# Mutating a nanobody against the acetolactate synthase small subunit

The starting design was a 122-residue nanobody (VHH) that lay across a helix, a loop and a strand of its target, the acetolactate synthase small subunit from Celerinatantimonas. Every structure and outcome described here was computed, and none was measured.

Target sequence: MNQHTFEMQTRSAPEVLERILRVTRHRGFTVKSMQMDELGSEQAIRIRFTVCSERSISLLFNQLNKLIDVAQINELCNDQQQKWA

Starting design: QVQLVESGGGSVQAGGSLRLSCAASGSTSGISAMGWYRQAPGKQRELVAAINDDGDTLYADFVKGRFTISRDNAKNTVYLQMNSLKPEDTAVYYCKAKSYGGGGRLRIISYWGQGTQVTVSS

This is the structural model for those sequences.
Amino acid sequence: MNQHTFEMQTRSAPEVLERILRVTRHRGFTVKSMQMDELGSEQAIRIRFTVCSERSISLLFNQLNKLIDVAQINELCNDQQQKWA
Amino acid sequence: QVQLVESGGGSVQAGGSLRLSCAASGSTSGISAMGWYRQAPGKQRELVAAINDDGDTLYADFVKGRFTISRDNAKNTVYLQMNSLKPEDTAVYYCKAKSYGGGGRLRIISYWGQGTQVTVSS
């Protein structure tokens, strides 16, 4: 079971969180944590999103990337090199 | 390392039409979506229309069927056909592209053009 954390920036739209969660569930990923902050001056949402699954994280990443409202995605790497940096 | 160049802006009378073009160059193979935003003086930049590489589109409510976004994947170009223009559409229109960041990491970043002025006189 692998765990992955994304930081995302999305447009502030009524359905964006629901759609992200629906895609996540549909692709077989379990949500471990989710934190969001509204960026009022930019009409955007910043989301830190931790998921786990036996499936490849690229499946979820590719589907999140198809959502037009998702503007930026950065995976916080779990490898030893990032931890030491 | 994506550059976006807008064209097609200008002045037109209310009821007229304009067609905006945005050409992407550089590392374009990772682009997954492109679109248009606008900013009028004293207002925040707002989405106008966007299209992803599956052809799904999103339009702002104020568009109300007057604008159509399309893309030419072979040339990495998107178009915004703007019909029935109103003085309220006067703004700087910005092209945006969403792309893989590269480098083997799972990363998506956005690139912006410098904007093209659209002016609609009554």
């Amino acid at each position: 079971m692998n765990q992955h954390t994304f930081e995302m920036q999305t447009r502030s739209a009524p359905e964006v969180l629901e759609r992200i969660l629906r895609v996540t569930r549909h692709r077989g990923f379990t949500v471990k944590s989710m934190q969001m902050d509204e960026l009022g001056s930019e009409q955007a949402i910043r989301i830190r999103f931790t998921v786990c699954s036996e499936r490849s994280i690229s499946l979820l990443f590719n589907q999140l990337n198809k959502l037009i409202d998702v503007a930026q995605i950065n995976e916080l790497c779990n490898d030893q090199q990032q931890k030491w940096a | 390392q994506v550059q976006l160049v807008e064209s097609g802006g200008g002045s037109v009378q209310a009821g007229g039409s304009l067609r905006l073009s945005c050409a992407a160059s550089g590392s374009t193979s990772g682009i997954s979506a492109m679109g248009w935003y606008r900013q009028a003086p004293g207002k925040q930049r707002e989405l106008v229309a966007a299209i992803n590489d599956d052809g799904d589109t999103l339009y702002a409510d104020f568009v109300k069927g007057r604008f159509t976004i399309s893309r030419d994947n072979a040339k990495n170009t998107v178009y915004l056909q703007m019909n029935s223009l109103k003085p309220e559409d006067t703004a700087v229109y910005y092209c945006k592209a969403k792309s893989y960041g590269g480098g083997g990491r799972l990363r998506i970043i956005s690139y912006w053009g410098q904007g093209t002025q659209v002016t609609v006189s009554s």

Residues are numbered sequentially along each chain, not by an antibody scheme. In CDR3, binder L106 and I108 formed backbone hydrogen bonds with target strand residues E75 and I73, and both packed against F61 on the target helix. Binder K98 hydrogen-bonded to the target backbone where that helix ended. CDR2 covered target K66 and I68, while the framework reached target R11, S41 and Q43.

Each design was made from the best one so far, called the incumbent. Mutations always refer to the binder.

## 1. S32→T, I51→S, D56→F, L106→S

The combination of S32→T, I51→S, D56→F and L106→S came out far behind the starting design in the prediction, and the binder could not be placed reliably. Binder L106 had rested against target F6, I57 and F61, a hydrophobic patch that a small polar serine would cover poorly. Binder S32 had hydrogen-bonded to target N65, while I51 and D56 had only grazed target I68. Losing the leucine was a plausible cause, but it was not isolated.

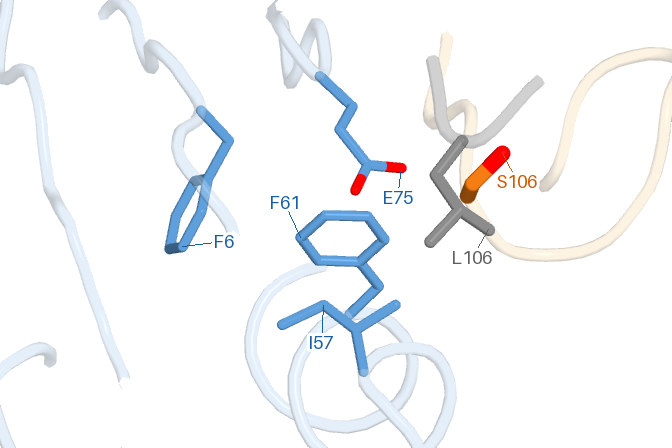
L106→S is shown near target F6, I57, F61 and E75, with the old side chain gray, the new one orange and target residues blue. Only one of the repeated predictions is pictured each time, with dashes for its possible hydrogen bonds; a bond that most other predictions lack is treated as absent in the text.

## 2. R105→K, L106→R

Together, R105→K and L106→R in CDR3 were predicted to be deleterious. Binder R105 had leaned on target C77, whereas the lysine found no lasting partner. The new arginine at 106 kept contact with target F61 and added a hydrogen bond to S58 and a salt bridge to E75. Those polar gains apparently did not repay the lost packing against target F6 and I57 and the lost backbone bond to E75.

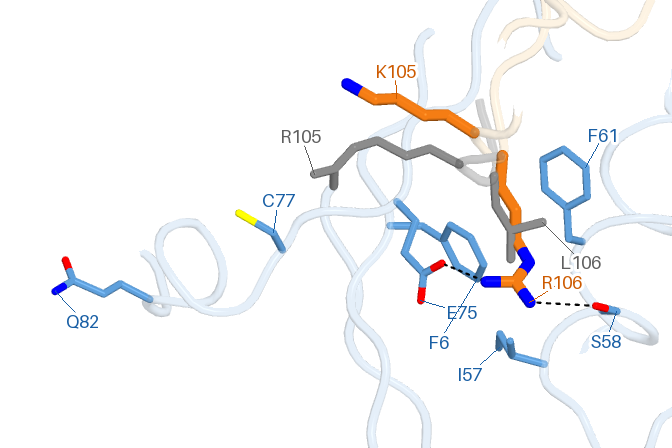
L106→R and R105→K are shown with target F6, I57, S58, F61, E75 and C77.

## 3. I108→L

The predicted effect of I108→L alone was negative. The isoleucine had nestled among target F61, N65, Q72 and I73 and paired its backbone with I73. Leucine retained only the N65 contact, and the binder shifted. Since the two side chains are isomers, shape probably mattered: branching at the β-carbon tends to suit an extended strand.

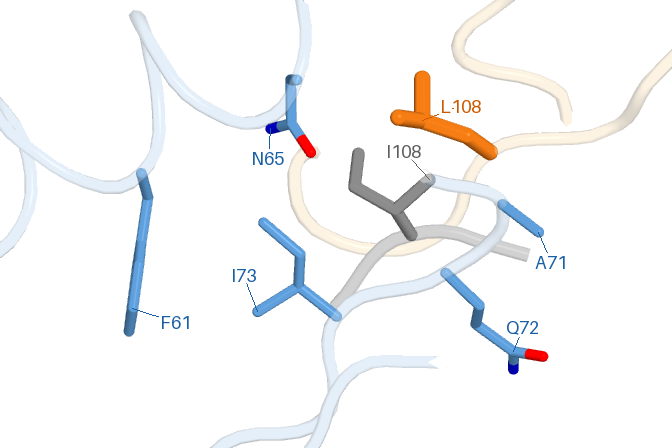
I108→L is shown among target F61, N65, A71, Q72 and I73.

## 4. L106→P, I109→V

With L106→P and I109→V, the design fell far behind in the prediction and had no dependable binding mode. Proline lacks an amide hydrogen and restricts the backbone, so it could have disrupted the pairing between binder position 106 and target E75. Binder I109 had merely brushed target A71, although its mutation could also have contributed.

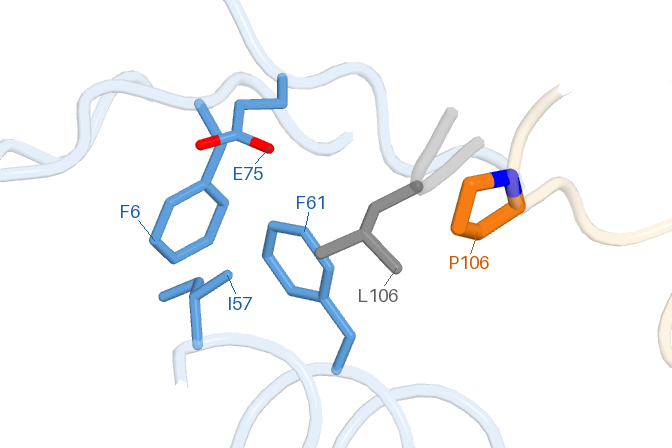
L106→P is shown beside target F6, I57, F61 and E75.

## 5. L58→R

L58→R in CDR2 was predicted to be neutral, so the starting design remained the incumbent. Like the leucine, the arginine packed against target I68, and it added salt bridges to target E15 and D69. It also brought a positive charge close to target R11 and R19. Attraction and repulsion may have roughly cancelled on this mixed surface.

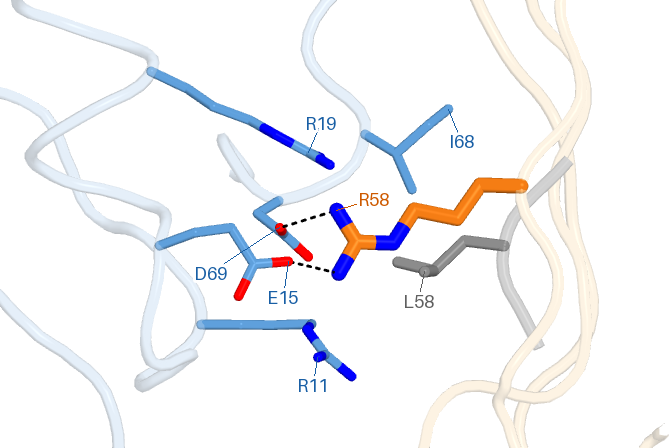
L58→R is shown with target R11, E15, R19, I68 and D69.

## 6. R105→Y

On its own, R105→Y came out behind in the prediction. The arginine's contact with target C77 disappeared, and the tyrosine only skimmed target S58 and N62. The binder also moved, losing framework contacts with target R11, S41 and Q43 while gaining packing on I68. The cost may have come from that rearrangement more than from the ring itself.

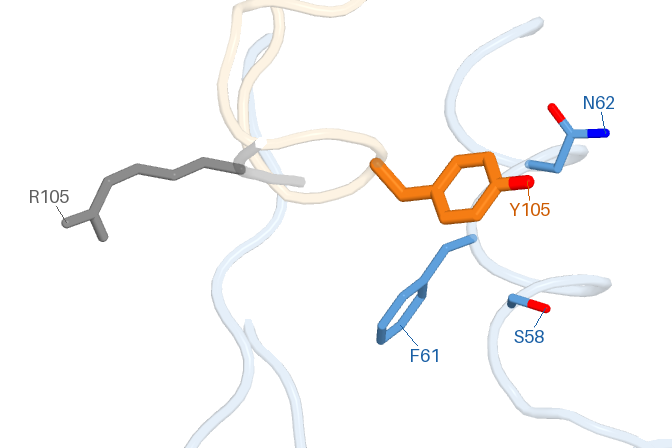
R105→Y is shown near target S58, F61 and N62, with the old binder superimposed on the new pose.

## 7. L58→I, Y100→W, R105→S, L106→F

The set L58→I, Y100→W, R105→S and L106→F was predicted to be strongly deleterious, and no trustworthy complex emerged. Binder Y100 and L106 had both touched target F61, so enlarging them together might have crowded that part of the helix. The other two mutations altered the binder's partners for target I68 and C77, leaving the cause unresolved.

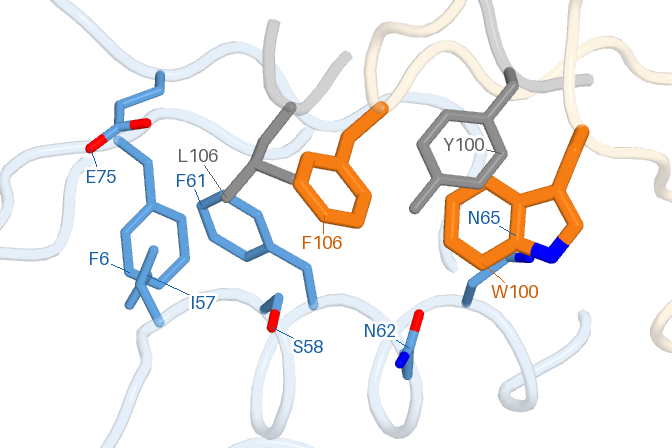
L106→F and Y100→W are shown with target F6, I57, S58, F61, N62, N65 and E75.

## 8. K98→F, L106→P

Pairing K98→F with L106→P had a large negative predicted effect, and the binder's placement became uncertain. Binder K98 had donated hydrogen bonds to the backbone of target N65, L67 and V70, which a phenyl ring cannot do. Proline again threatened the pairing with target E75. It had also been present in design 4, so this result said little about the lysine alone.

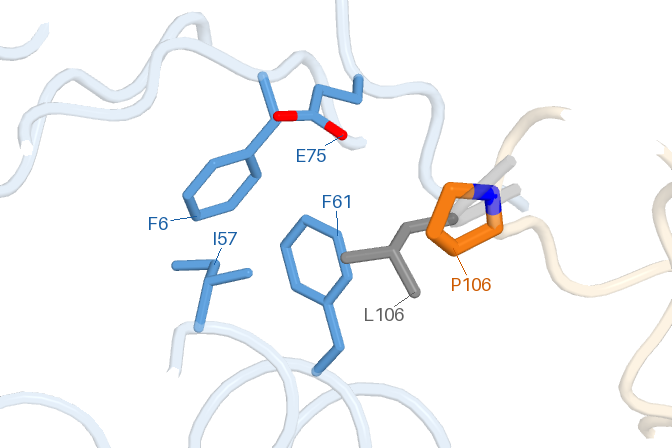
L106→P is shown against target F6, I57, F61 and E75.

## 9. S32→M, I51→L, D56→Q, L106→F

The design carrying S32→M, I51→L, D56→Q and L106→F came out behind in the prediction. In a shifted pose, binder F106 left the patch formed by target F6, I57 and F61 and made only a backbone hydrogen bond to target Q72. Binder M32 traded a hydrogen bond to target N65 for packing, and positions 51 and 56 stayed marginal. The ring's departure suggested that hydrophobicity alone was not enough at 106.

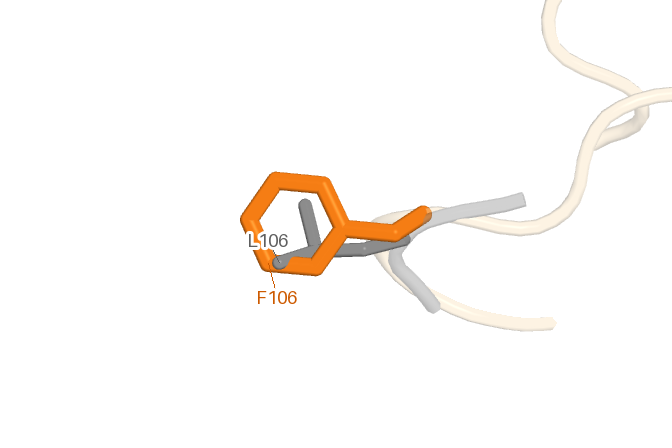
L106→F is shown with the old binder superimposed on the new pose and no target residue near enough to draw.

## 10. L106→T, R107→L

For L106→T with R107→L, the predicted effect was negative. The threonine kept neither the leucine's hydrophobic packing nor its backbone bond to target E75, and lay loosely beside target Q72, I73 and N74. Leucine at 107 gave up the arginine's hydrogen bond to target N74. The binder moved, plausibly because two adjacent holds on the strand had gone.

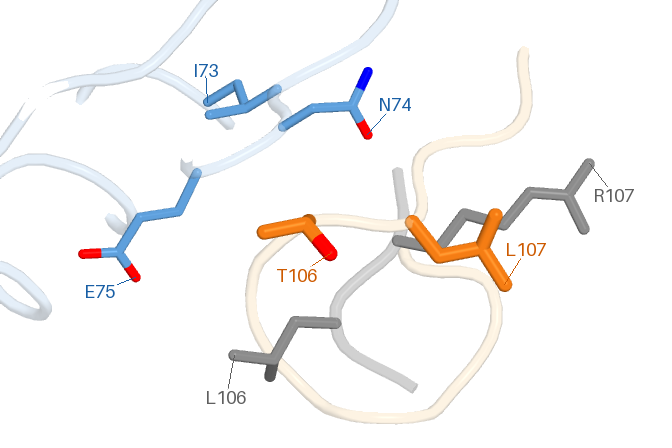
L106→T and R107→L are shown by target I73, N74 and E75, with the old binder overlaid on the new pose.

## 11. L106→I

The single mutation L106→I was predicted to be strongly deleterious, leaving no reliable pose. Isoleucine matches leucine in size and hydrophobicity, so fitting against target F6, I57 and F61 probably depended on leucine's shape, though there were no new contacts to confirm this. The reverse swap had been unfavorable at binder position 108, so these nearby sites preferred opposite isomers.

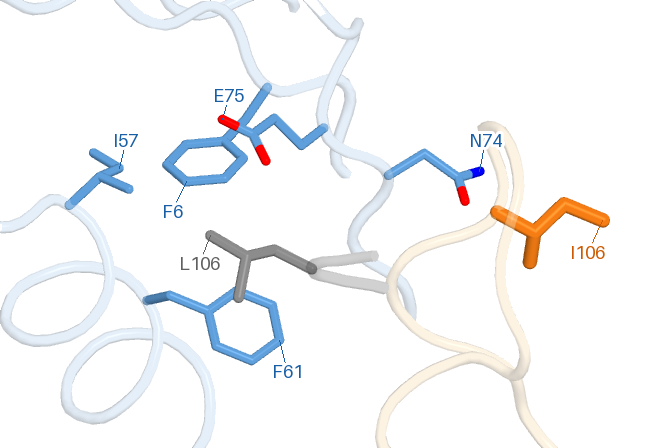
L106→I is shown with target F6, I57, F61, N74 and E75, the variant overlaid on the earlier pose.

## 12. S32→G, L58→R

S32→G with L58→R came out ahead in the prediction and became the incumbent. Glycine gave up the serine's hydrogen bond to target N65, but its CDR1 neighbors engaged: the backbone of binder G30 bonded to N65, and binder A33 packed against target K66 and I68. Binder R58 formed a salt bridge with target D69 and lay against R19, despite the like charges of target R11 and R19. Because L58→R alone had been neutral, the gain pointed to the glycine, by itself or together with the arginine, perhaps through letting CDR1 settle closer.

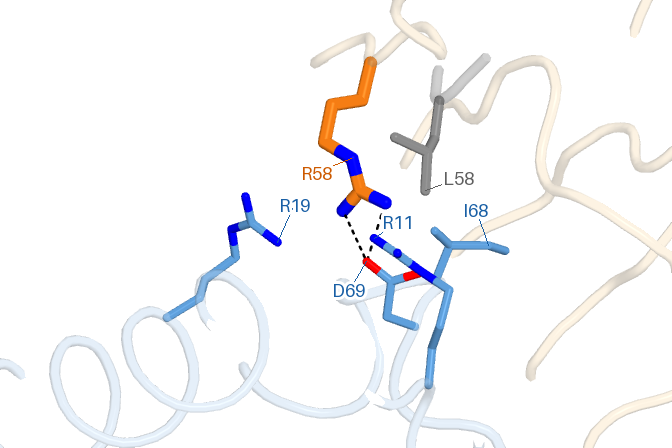
L58→R is shown among target R11, R19, I68 and D69.

## 13. R58→W, S110→M

Against the new incumbent, R58→W and S110→M had a large negative predicted effect. Tryptophan still touched target R19 but could not make the salt bridge to D69. Methionine packed against target A71, where the serine had made both backbone and side-chain hydrogen bonds. Binder K98 also lost a bond to target L64. Both mutations exchanged polar interactions for bulk, and either could have been responsible.

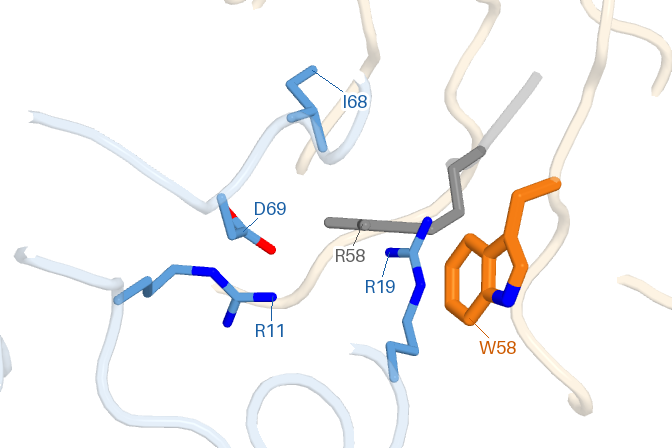
R58→W is shown next to target R11, R19, I68 and D69.

## 14. R105→Y

Tried on this incumbent, R105→Y was predicted to be neutral and was not kept. The arginine had contacted target E75 and C77, and the tyrosine held on to C77. The contrast with design 6 suggested that tolerance for the ring depended on how the rest of the binder was seated.

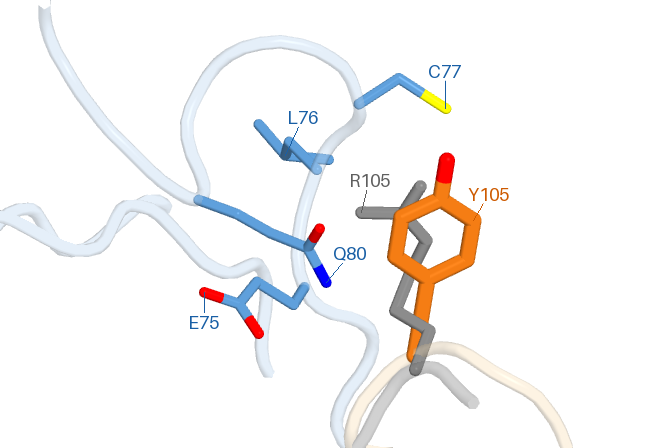
R105→Y is shown with target E75, L76, C77 and Q80.

## 15. R58→F, K98→M, R105→L, I108→L

R58→F, K98→M, R105→L and I108→L together put the design far behind in the prediction, without a credible pose. Methionine could not reproduce the hydrogen bonds from binder K98 to the backbone of target L64, N65, L67 and V70, nor could phenylalanine pair with target D69. Three positive charges vanished at once, and I108→L had already been unfavorable alone, so several causes were possible.

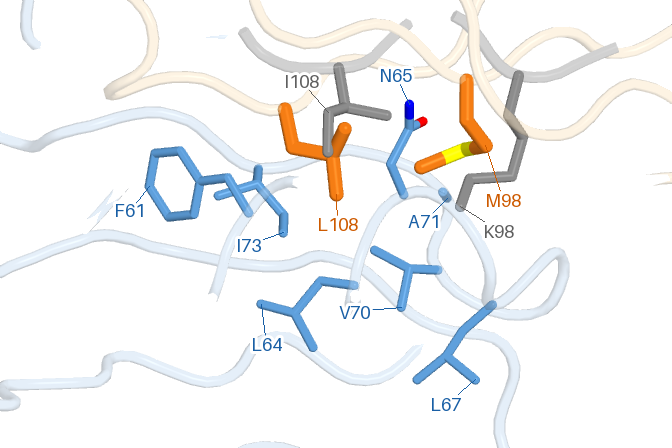
K98→M and I108→L are shown with target F61, L64, N65, L67, V70, A71 and I73.

## 16. R105→Y, I108→V

Combining R105→Y with I108→V was predicted to be deleterious. Valine, also β-branched, preserved the backbone bond to target I73 and the packing against N65 and I73, but no longer reached F61. The tyrosine made no persistent contact. As R105→Y had been neutral on this incumbent, the shorter side chain at 108, or its combination with tyrosine, was the likely cost.

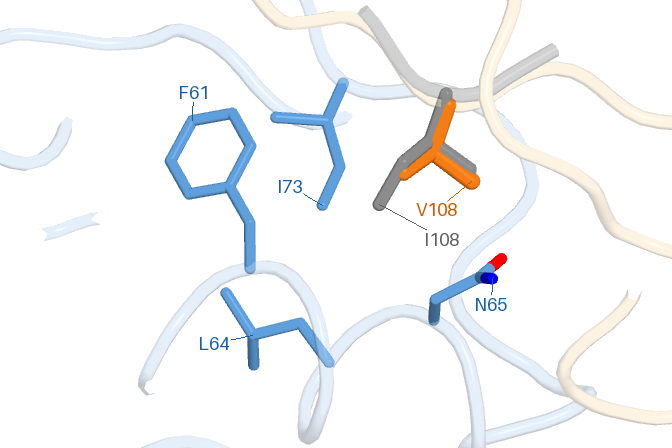
I108→V is shown beside target F61, L64, N65 and I73.

## 17. D53→T, Y100→L, R105→Y, I108→V

The predicted effect of D53→T, Y100→L, R105→Y and I108→V was positive, and all four were carried forward. Binder L100 packed along the helix against target F61, N62 and N65, where tyrosine had touched F61 and hydrogen-bonded to the N62 backbone. Binder T53 lost the aspartate's salt bridge to target K66. Binder Y105 rested on target C77, V108 stayed paired with target I73, and L106 gained contacts with target S58 and E75.

Only D53→T and Y100→L distinguished this from design 16, so one or both accounted for the reversal. Broader packing by L100 may have compensated for the smaller valine.

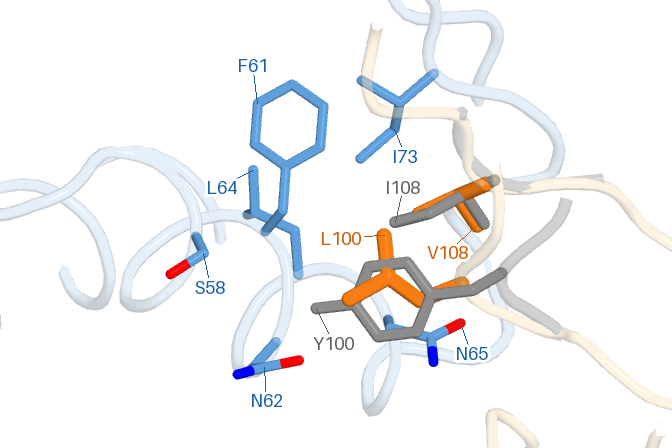
I108→V and Y100→L are shown with target S58, F61, N62, L64, N65 and I73.

## 18. R107→H

R107→H was predicted to be beneficial and joined the incumbent. This CDR3 position lay between the strand-pairing residues 106 and 108. Arginine and histidine alike made only glancing contact with target F61, I73 and N74, so the contacts did not explain the gain.

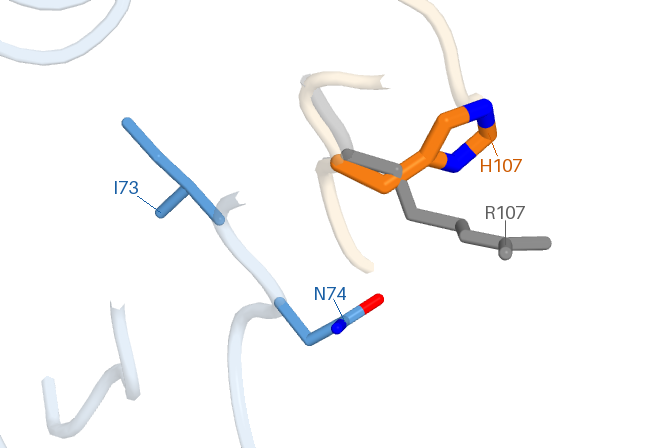
R107→H is shown near target I73 and N74.

## 19. N52→L, T53→L, D54→N, S110→N

With N52→L, T53→L, D54→N and S110→N, the design came out far behind in the prediction and could not be positioned with confidence. The three CDR2 residues had clustered at target K66, and neutralizing binder D54 removed the charge needed for its salt bridge. Asparagine at 110 may also have disturbed the serine's hydrogen bonds to target A71. These effects could not be separated.

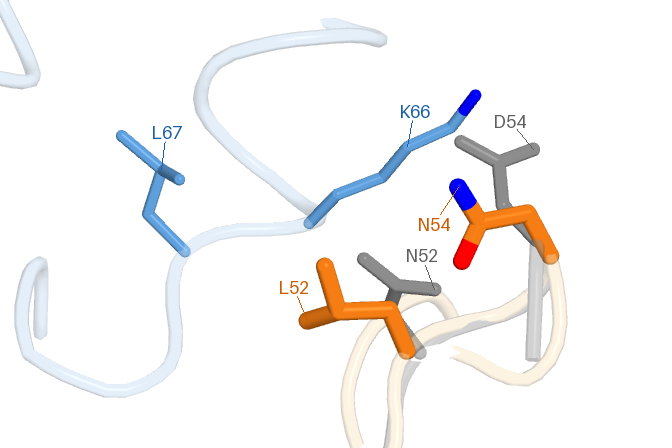
D54→N and N52→L are shown by target K66 and L67, the variant overlaid on the earlier pose.

## What the predictions favored

Design 18 was the best overall, far ahead of the start in the prediction and with a confidently modelled interface. It carried S32→G, D53→T, L58→R, Y100→L, R105→Y, R107→H and I108→V.

Final design: QVQLVESGGGSVQAGGSLRLSCAASGSTSGIGAMGWYRQAPGKQRELVAAINTDGDTRYADFVKGRFTISRDNAKNTVYLQMNSLKPEDTAVYYCKAKSLGGGGYLHVISYWGQGTQVTVSS

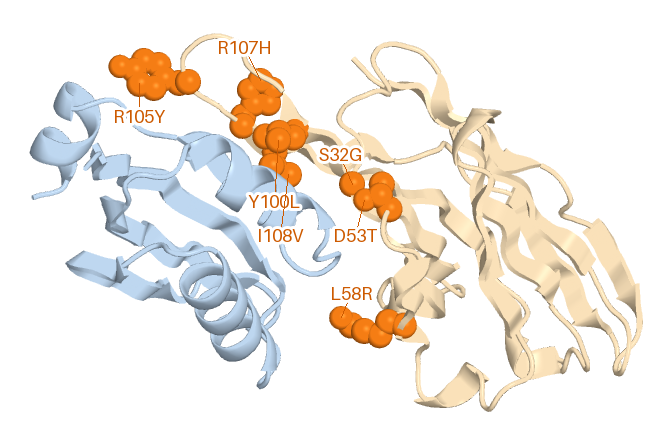
The whole final complex is shown with the target pale blue, the binder pale orange and side chains that differ from the start as orange spheres.

The predictions favored a CDR3 that paired with the target strand, through binder positions 106, 108 and 110 to target E75, I73 and A71, while covering the helix around target F61 with aliphatic side chains. Leucine was preferred at 106, where every design that replaced it fell behind. Position 108 suited a β-branched residue: isoleucine, or valine when accompanied by binder L100 and T53. Histidine was favored over arginine at 107 for unclear reasons, and tyrosine at 105 depended on context.

Around that core, the favored binder kept K98 to hydrogen-bond with the end of the target helix, a small polar S110, an acidic D54 facing target K66, and R58 facing target D69 together with glycine at 32. Support for those choices came from combined mutations and was less direct. The predictions argued against replacing L106 even conservatively, putting leucine at 108, or trading those polar anchors for hydrophobic bulk.